The target is a carboxymuconolactone decarboxylase family protein from Vibrio: MSWKERELATIAALANMNGVNSQLQAHYLIAMKNGVTPTQLKNFIDVMREECGEHIALNAADVLNTVLN

The starting binder is a nanobody: EVKLVESGGGLVQPGGSLRLSCAASGSISPFTIMGWYRQTPGKQRDLVADIVTVGRTDYGDSVKGRFTISRDNTKNTVYLQMNSLKPEDTAVYYCYGWLPGYPDYWGQGTQVTVSS

Here is the predicted structure of the unmutated complex.
Amino acid sequence: MSWKERELATIAALANMNGVNSQLQAHYLIAMKNGVTPTQLKNFIDVMREECGEHIALNAADVLNTVLN
Amino acid sequence: EVKLVESGGGLVQPGGSLRLSCAASGSISPFTIMGWYRQTPGKQRDLVADIVTVGRTDYGDSVKGRFTISRDNTKNTVYLQMNSLKPEDTAVYYCYGWLPGYPDYWGQGTQVTVSS
Repeated sequence: MSWKERELATIAALANMNGVNSQLQAHYLIAMKNGVTPTQLKNFIDVMREECGEHIALNAADVLNTVLN
Repeated sequence: EVKLVESGGGLVQPGGSLRLSCAASGSISPFTIMGWYRQTPGKQRDLVADIVTVGRTDYGDSVKGRFTISRDNTKNTVYLQMNSLKPEDTAVYYCYGWLPGYPDYWGQGTQVTVSS
């Protein structure tokens, strides 16, 4: 499993947990430092919408928005 | 209604330059992510560059060092400066924009052709 794949897996796990949005924020930043683009993270959220549901995806998108603004 | 309006495509010689522009029309907050994709015949659409509200940029490997993305948040507009153009850059270039809670927005595409 590549470093990128591991980081995305961590982001998905955090997105599915309650009360860990600060950790989710930090891992978005780690992913981008390691070459994952904002667009790739946005596209990954679309995958999470299909696999985990709208509620999970909306929170993941809101946290990403706070990091990119 | 919000639309992305592209301009600046055309025909250019190898080694030449073009500047693409894409403006959001209508009333909307600045997109969190704006960017450019391109599509060549027989291939999937590839990310060329993106830029976020605070100015972080990312580029596809094949365009690094030759293309520069920028944005003007007061005009909700994104630009792509394309230098040292090669025939391999020939494609339809699409502008896109993203905000949370909204579907992806796409422009209609503008043709860039690099040919002698």

The site is mostly helical and draws on two stretches of the target, M32 to D46 and A61 to N69. It mixes nonpolar side chains (P38, L64, L68) with polar and charged ones (T39, K42, N65), and all three of the nanobody's CDR loops reach it. Every structure and outcome here is computed, not measured.

Residues are numbered sequentially along each chain, not by an antibody scheme. Changes are always to the binder, and each mutant is built from and compared with the incumbent, the best design so far.

Q: What does T32->S + R56->F do?

A: The modelled interface deteriorates. In the incumbent, T32 in CDR1 hydrogen-bonds to target N65 and lies against L68, while binder R56 in CDR2 hydrogen-bonds to the backbone of target M32. Serine lacks threonine's methyl, and phenylalanine cannot make arginine's bond. Either could matter, but the mutant has no reliable pose to inspect.

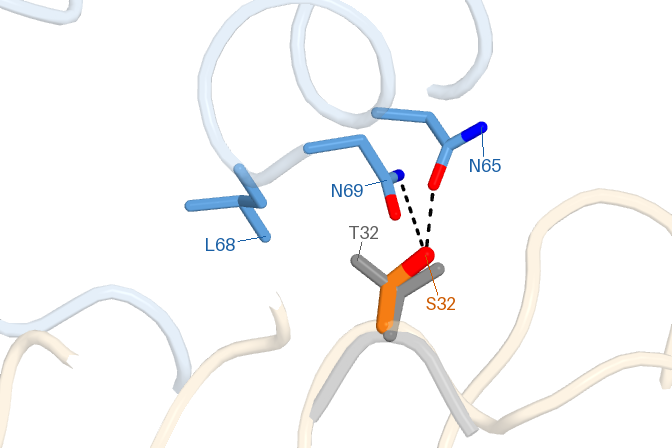
T32->S beside target N65, L68 and N69, with the old side chain gray, the new one orange and target residues blue. In every panel, a dashed line is a polar contact in that particular model; only those that persist from model to model count as bonds in the text.

Q: How does T32->D fare?

A: It makes the modelled interface deteriorate sharply, leaving no dependable pose. Aspartate brings a negative charge to where threonine touched target L68, and burying that charge beside a leucine is probably costly.

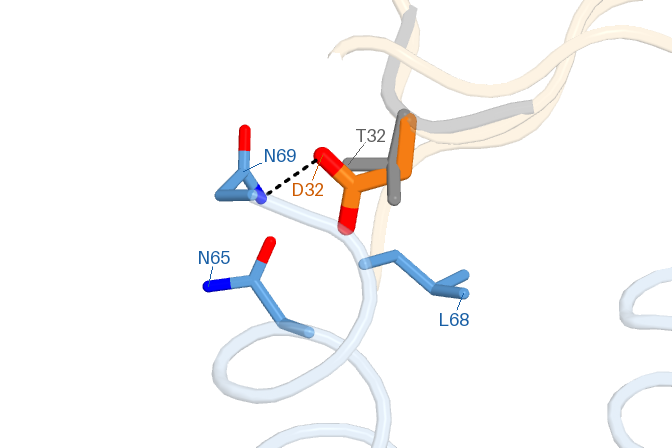
T32->D near target N65, L68 and N69.

Q: What follows from W98->E, in CDR3?

A: The modelled interface deteriorates greatly. Tryptophan spreads its rings across target K42, A61 and L64. Glutamate could in principle pair with the lysine, but the mutant cannot be placed with confidence, which suggests that broad nonpolar cover matters more here.

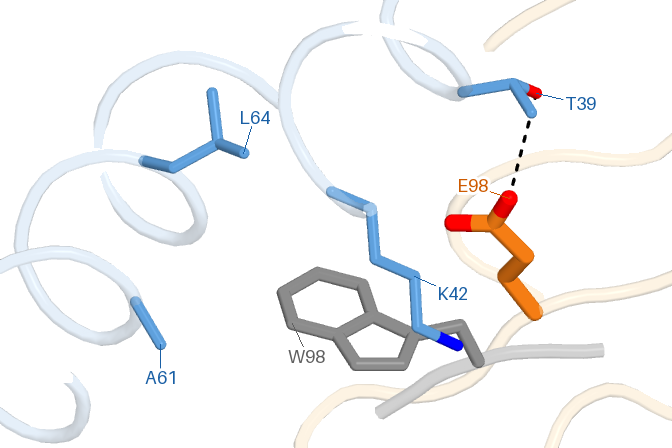
W98->E with target K42, A61 and L64.

Q: What about V52->M + R56->G, both in CDR2?

A: The modelled interface shows a large deterioration, and the pose is uncertain. Binder V52 sat against target P38 and L68. Methionine is longer and more flexible, while glycine removes the whole side chain that reached target M32. Their effects cannot be separated.

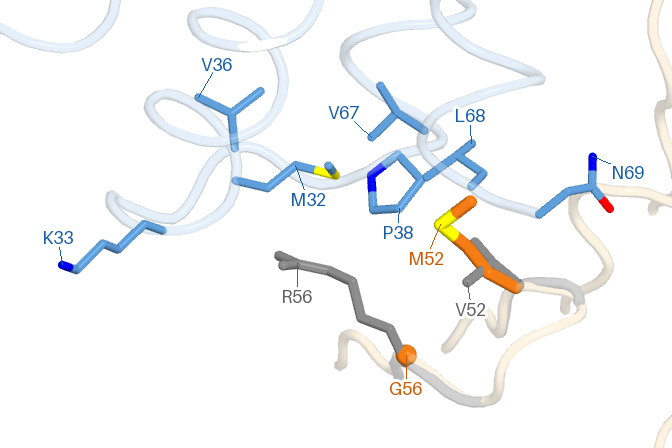
V52->M + R56->G laid onto the incumbent's pose, near target M32, P38 and L68.

Q: What happens with T32->V?

A: The modelled interface deteriorates. Valine has nearly threonine's shape but no hydroxyl to offer target N65. No trustworthy pose emerges, though the comparison suggests that shape alone is insufficient at this position.

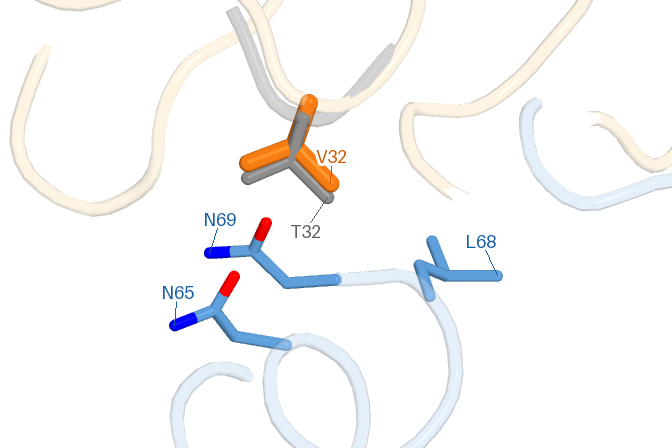
T32->V beside target N65, L68 and N69.

Q: And R56->F by itself?

A: This too makes the modelled interface deteriorate, with no settled pose. Arginine both leaned on target M32 and P38 and donated a hydrogen bond to the M32 backbone. A phenyl ring could supply only the nonpolar contact, so the missing bond is a plausible cause.

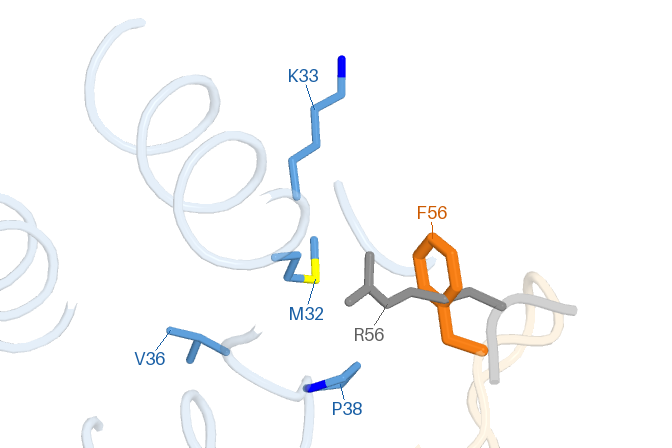
R56->F near target M32, V36 and P38.

Q: What is the effect of T53->M, in CDR2?

A: The modelled interface is essentially unchanged. Methionine gives up threonine's hydrogen bond to target N69 but still rests against that residue, so the bond appears dispensable. The change is not kept.

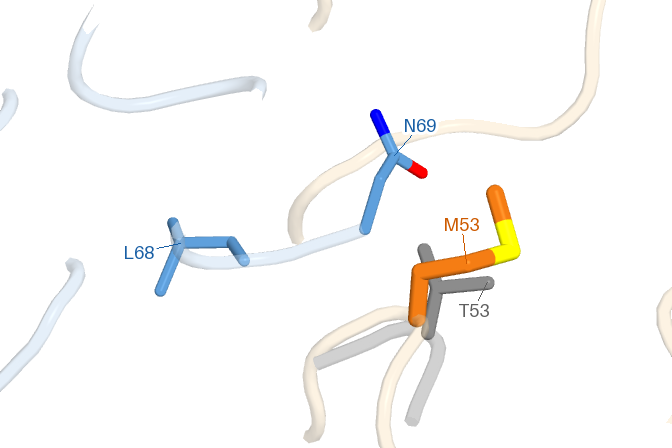
T53->M beside target L68 and N69.

Q: How does T32->V + R56->K turn out?

A: The modelled interface deteriorates severely, and no reliable pose is found. The loss exceeds that from T32->V alone, implying that lysine adds to it. Lysine keeps the positive charge but may lack the reach and geometry with which arginine meets the target's M32 backbone.

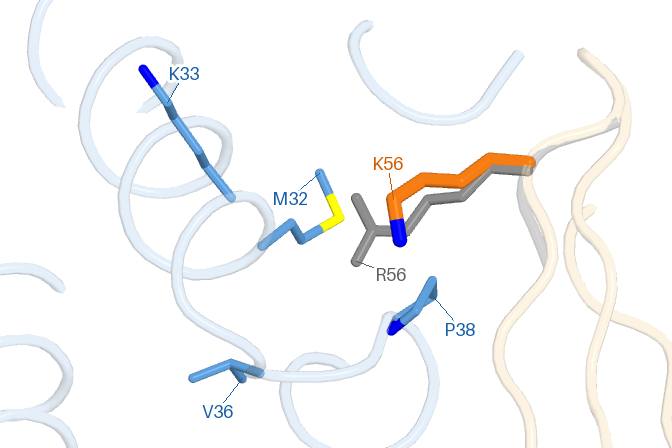
The R56->K change, with target M32, V36 and P38.

Q: What comes of D50->W + Y96->R?

A: A steep deterioration of the modelled interface follows. Binder D50 in CDR2 hydrogen-bonded to target T39, which binder Y96 in CDR3 only grazed. Tryptophan may crowd this spot and arginine may repel target K42, but the pose is unreliable and neither change is isolated.

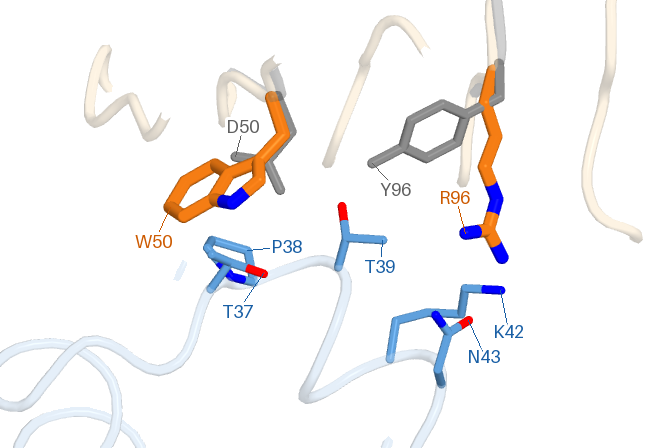
D50->W + Y96->R laid onto the incumbent's pose, near target P38, T39 and K42.

Q: What does D50->N do?

A: The modelled interface holds about steady. Asparagine is close to aspartate in size and preserves the hydrogen bond to target T39, so the charge seems unnecessary in this setting. The starting design remains the incumbent.

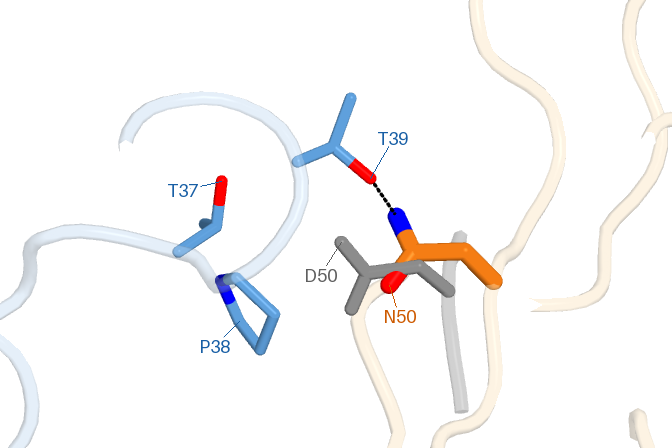
D50->N beside target T37, P38 and T39.

Q: What about T53->I + R56->Y?

A: The modelled interface deteriorates, and the binder's placement is unclear. The original side chains hydrogen-bonded to target N69 and the M32 backbone, respectively. Since position 53 tolerated methionine, losing arginine is the likelier cause, although isoleucine is untested alone.

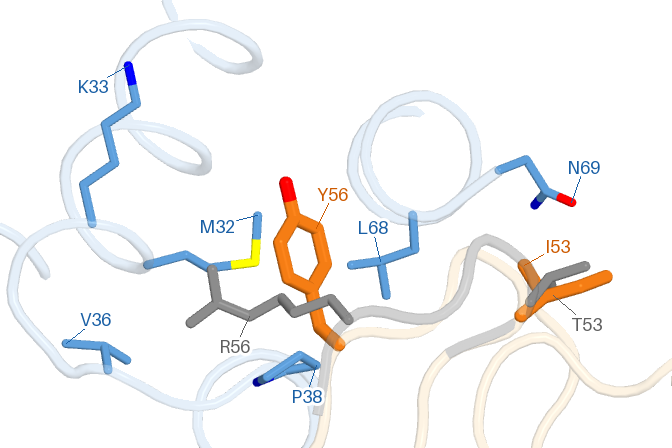
T53->I + R56->Y with target M32, P38, L68 and N69.

Q: How does R56->I + D58->Q fare?

A: With this pair the modelled interface deteriorates. Isoleucine's side chain cannot bond to the target's M32 backbone, and glutamine replaces a CDR2 aspartate that touched target T37. There is no dependable pose, but the result fits the other replacements of binder R56.

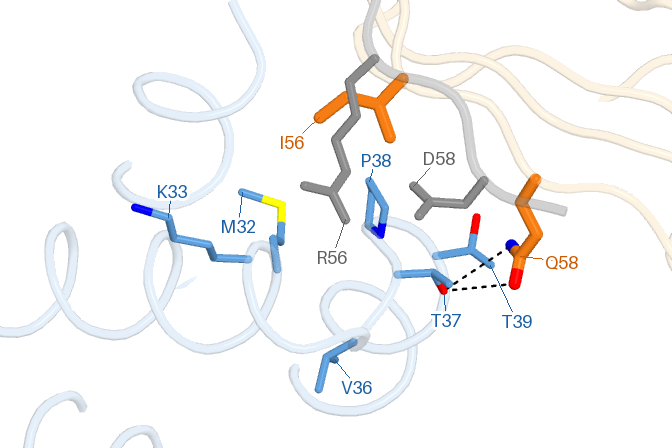
R56->I + D58->Q near target M32, T37 and P38.

Q: What happens with D58->S?

A: The modelled interface improves greatly, and this mutant becomes the incumbent. Serine touches target T37 as aspartate did, and the binder's framework residue L47 now meets target T39. A smaller, uncharged side chain may let this face settle more snugly, though the contacts only partly explain so large a gain.

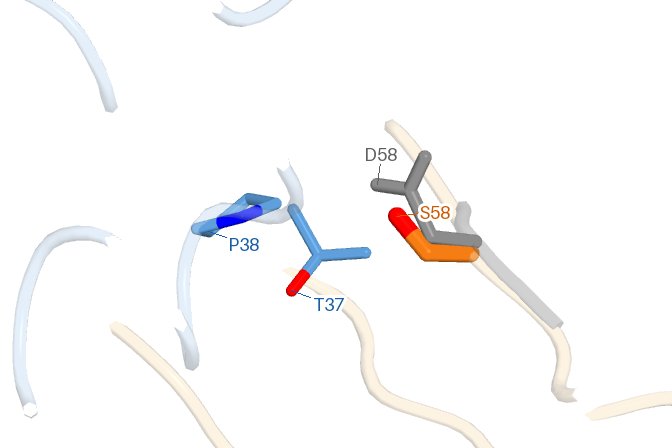
D58->S beside target T37 and P38.

Q: What follows from Y96->K?

A: The modelled interface deteriorates sharply. In the new incumbent, Y96 lies against target T39 and hydrogen-bonds to it. Lysine loses both interactions and puts a positive charge near target K42, where repulsion is likely. Binder Y37 also loses contact with target T39, and binder D50 its bond to that residue's backbone.

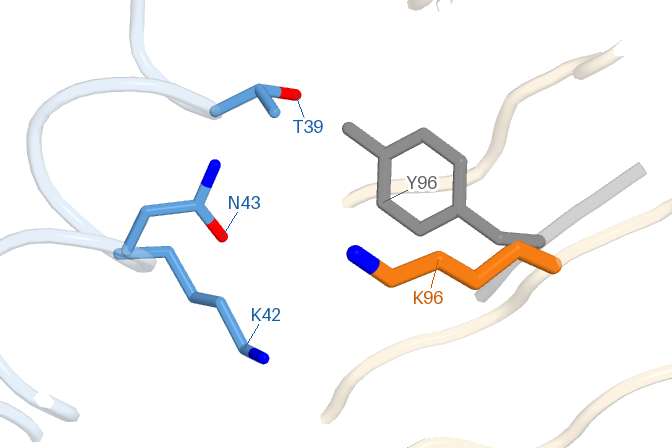
Y96->K with target T39, K42 and N43.

Q: What is the effect of I33->A, in CDR1?

A: It brings a major deterioration of the modelled interface, with no convincing pose. Isoleucine touches target P38, K42 and L68, bridging both stretches of the site. Alanine is probably too small to fill that space.

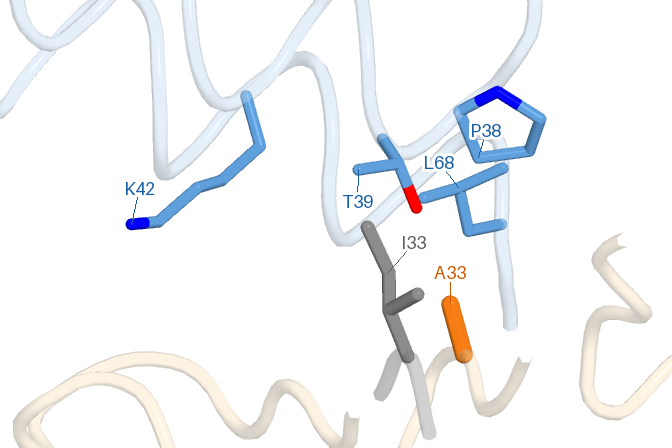
I33->A among target P38, K42 and L68.

Q: How does D50->E turn out?

A: The modelled interface deteriorates heavily. Glutamate retains the hydrogen bonds to target T39's side chain and backbone, and even adds contact with P38. Elsewhere, however, binder T32, I33 and Y37 lose their packing against target N65, K42 and T39, respectively. The extra methylene seems to preserve local bonds at the expense of the wider fit.

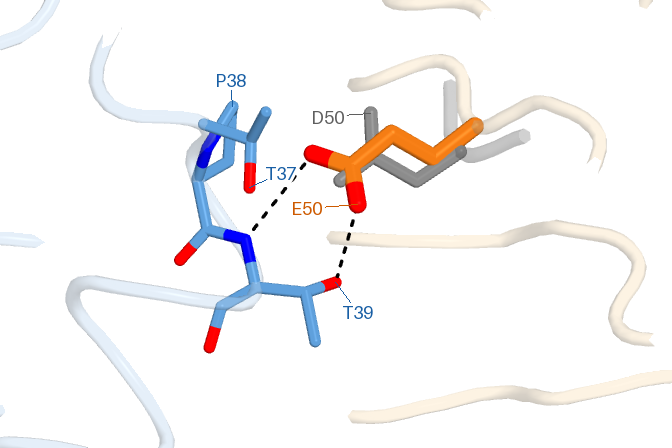
D50->E beside target T37, P38 and T39.

Q: What does V52->I + V54->L do?

A: The modelled interface improves, and both CDR2 changes join S58 in the incumbent. Isoleucine keeps valine's contacts with target P38 and L68. Leucine reaches target L68 as well as N69, and binder T32 gains a hydrogen bond to target N69. Slightly larger aliphatic groups probably enclose the target's leucine better, but neither change can be credited alone.

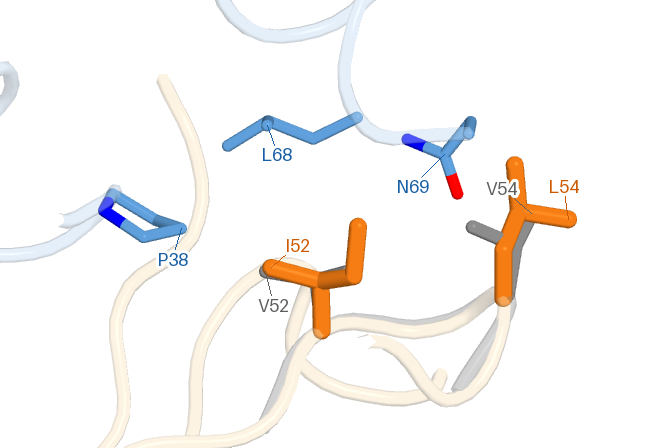
V52->I + V54->L with target P38, L68 and N69.

Q: What comes of D50->N + R56->N?

A: The modelled interface deteriorates greatly, and the pose is in doubt. D50->N kept its bond to target T39 and was neutral in the starting design. Suspicion therefore falls on position 56, where asparagine may be too short to reach target M32, although the incumbent has since changed.

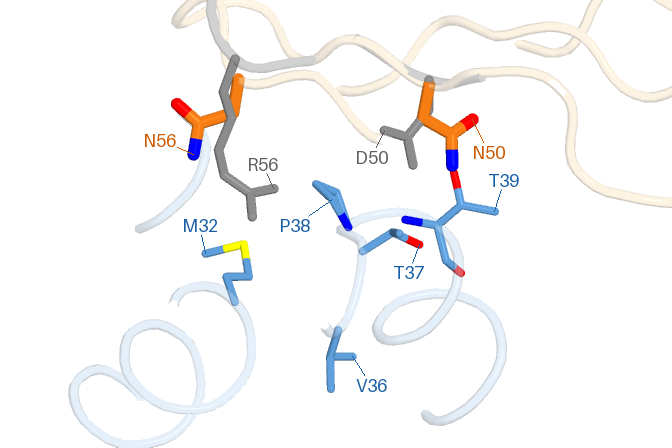
D50->N + R56->N laid onto the incumbent's pose, near target M32, P38 and T39.

Q: What about I33->P?

A: The modelled interface deteriorates severely. The binder takes a different pose, in which proline merely brushes target N21 and N59, whereas isoleucine nestled among P38, K42 and L68. Proline's short reach and constrained backbone may both disrupt the fit of CDR1.

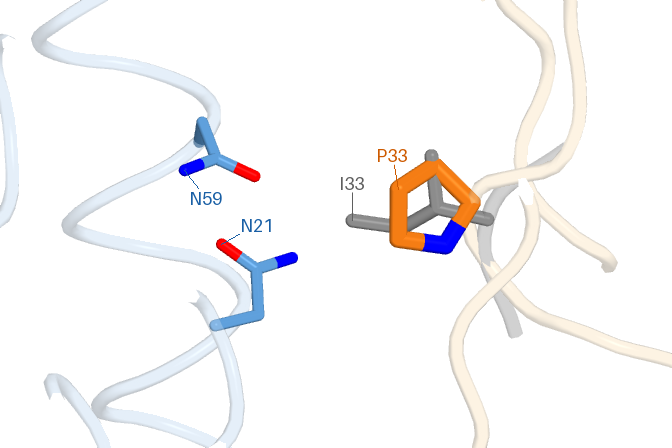
I33->P near target N21 and N59, with the old binder laid onto the new pose.

The best design overall carries V52->I + V54->L + D58->S: EVKLVESGGGLVQPGGSLRLSCAASGSISPFTIMGWYRQTPGKQRDLVADIITLGRTSYGDSVKGRFTISRDNTKNTVYLQMNSLKPEDTAVYYCYGWLPGYPDYWGQGTQVTVSS

Its modelled interface is greatly improved over the start, and is predicted with moderate confidence.

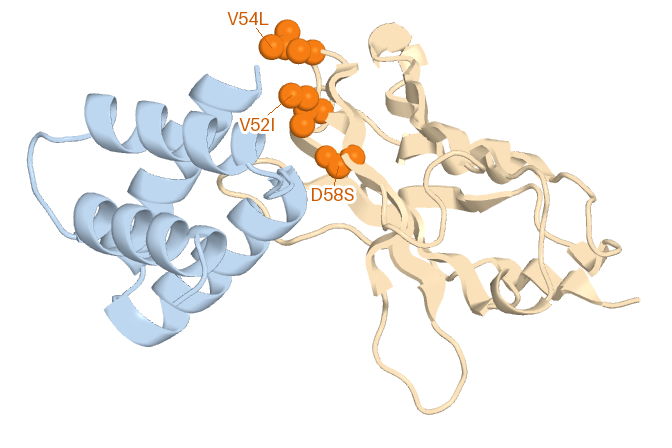
The final complex, with the target pale blue, the binder pale orange and the side chains from V52->I + V54->L + D58->S as orange spheres.

For this target, the predictions favor a substantial nonpolar core. Binder I33 and I52 bridge target P38 and L68, binder L54 adds cover over that leucine, and binder W98 spans target K42, A61 and L64.

Around this core, they favor polar groups of suitable length: threonine at 32 for target N65 and N69, arginine at 56 for the target's M32 backbone, and aspartate at 50 with tyrosine at 96 for target T39. Small, neutral serine is preferred at 58, beside target T37. Asparagine at 50 and methionine at 53 are each tolerated in the starting design, without gain.

The predictions argue against aspartate or valine at binder position 32, alanine or proline at 33, a longer side chain at 50, a positive charge at 96 and glutamate at 98. They also favor leaving binder R56 alone, since the modelled interface deteriorates in every mutant that replaces it, although only phenylalanine is tested there singly.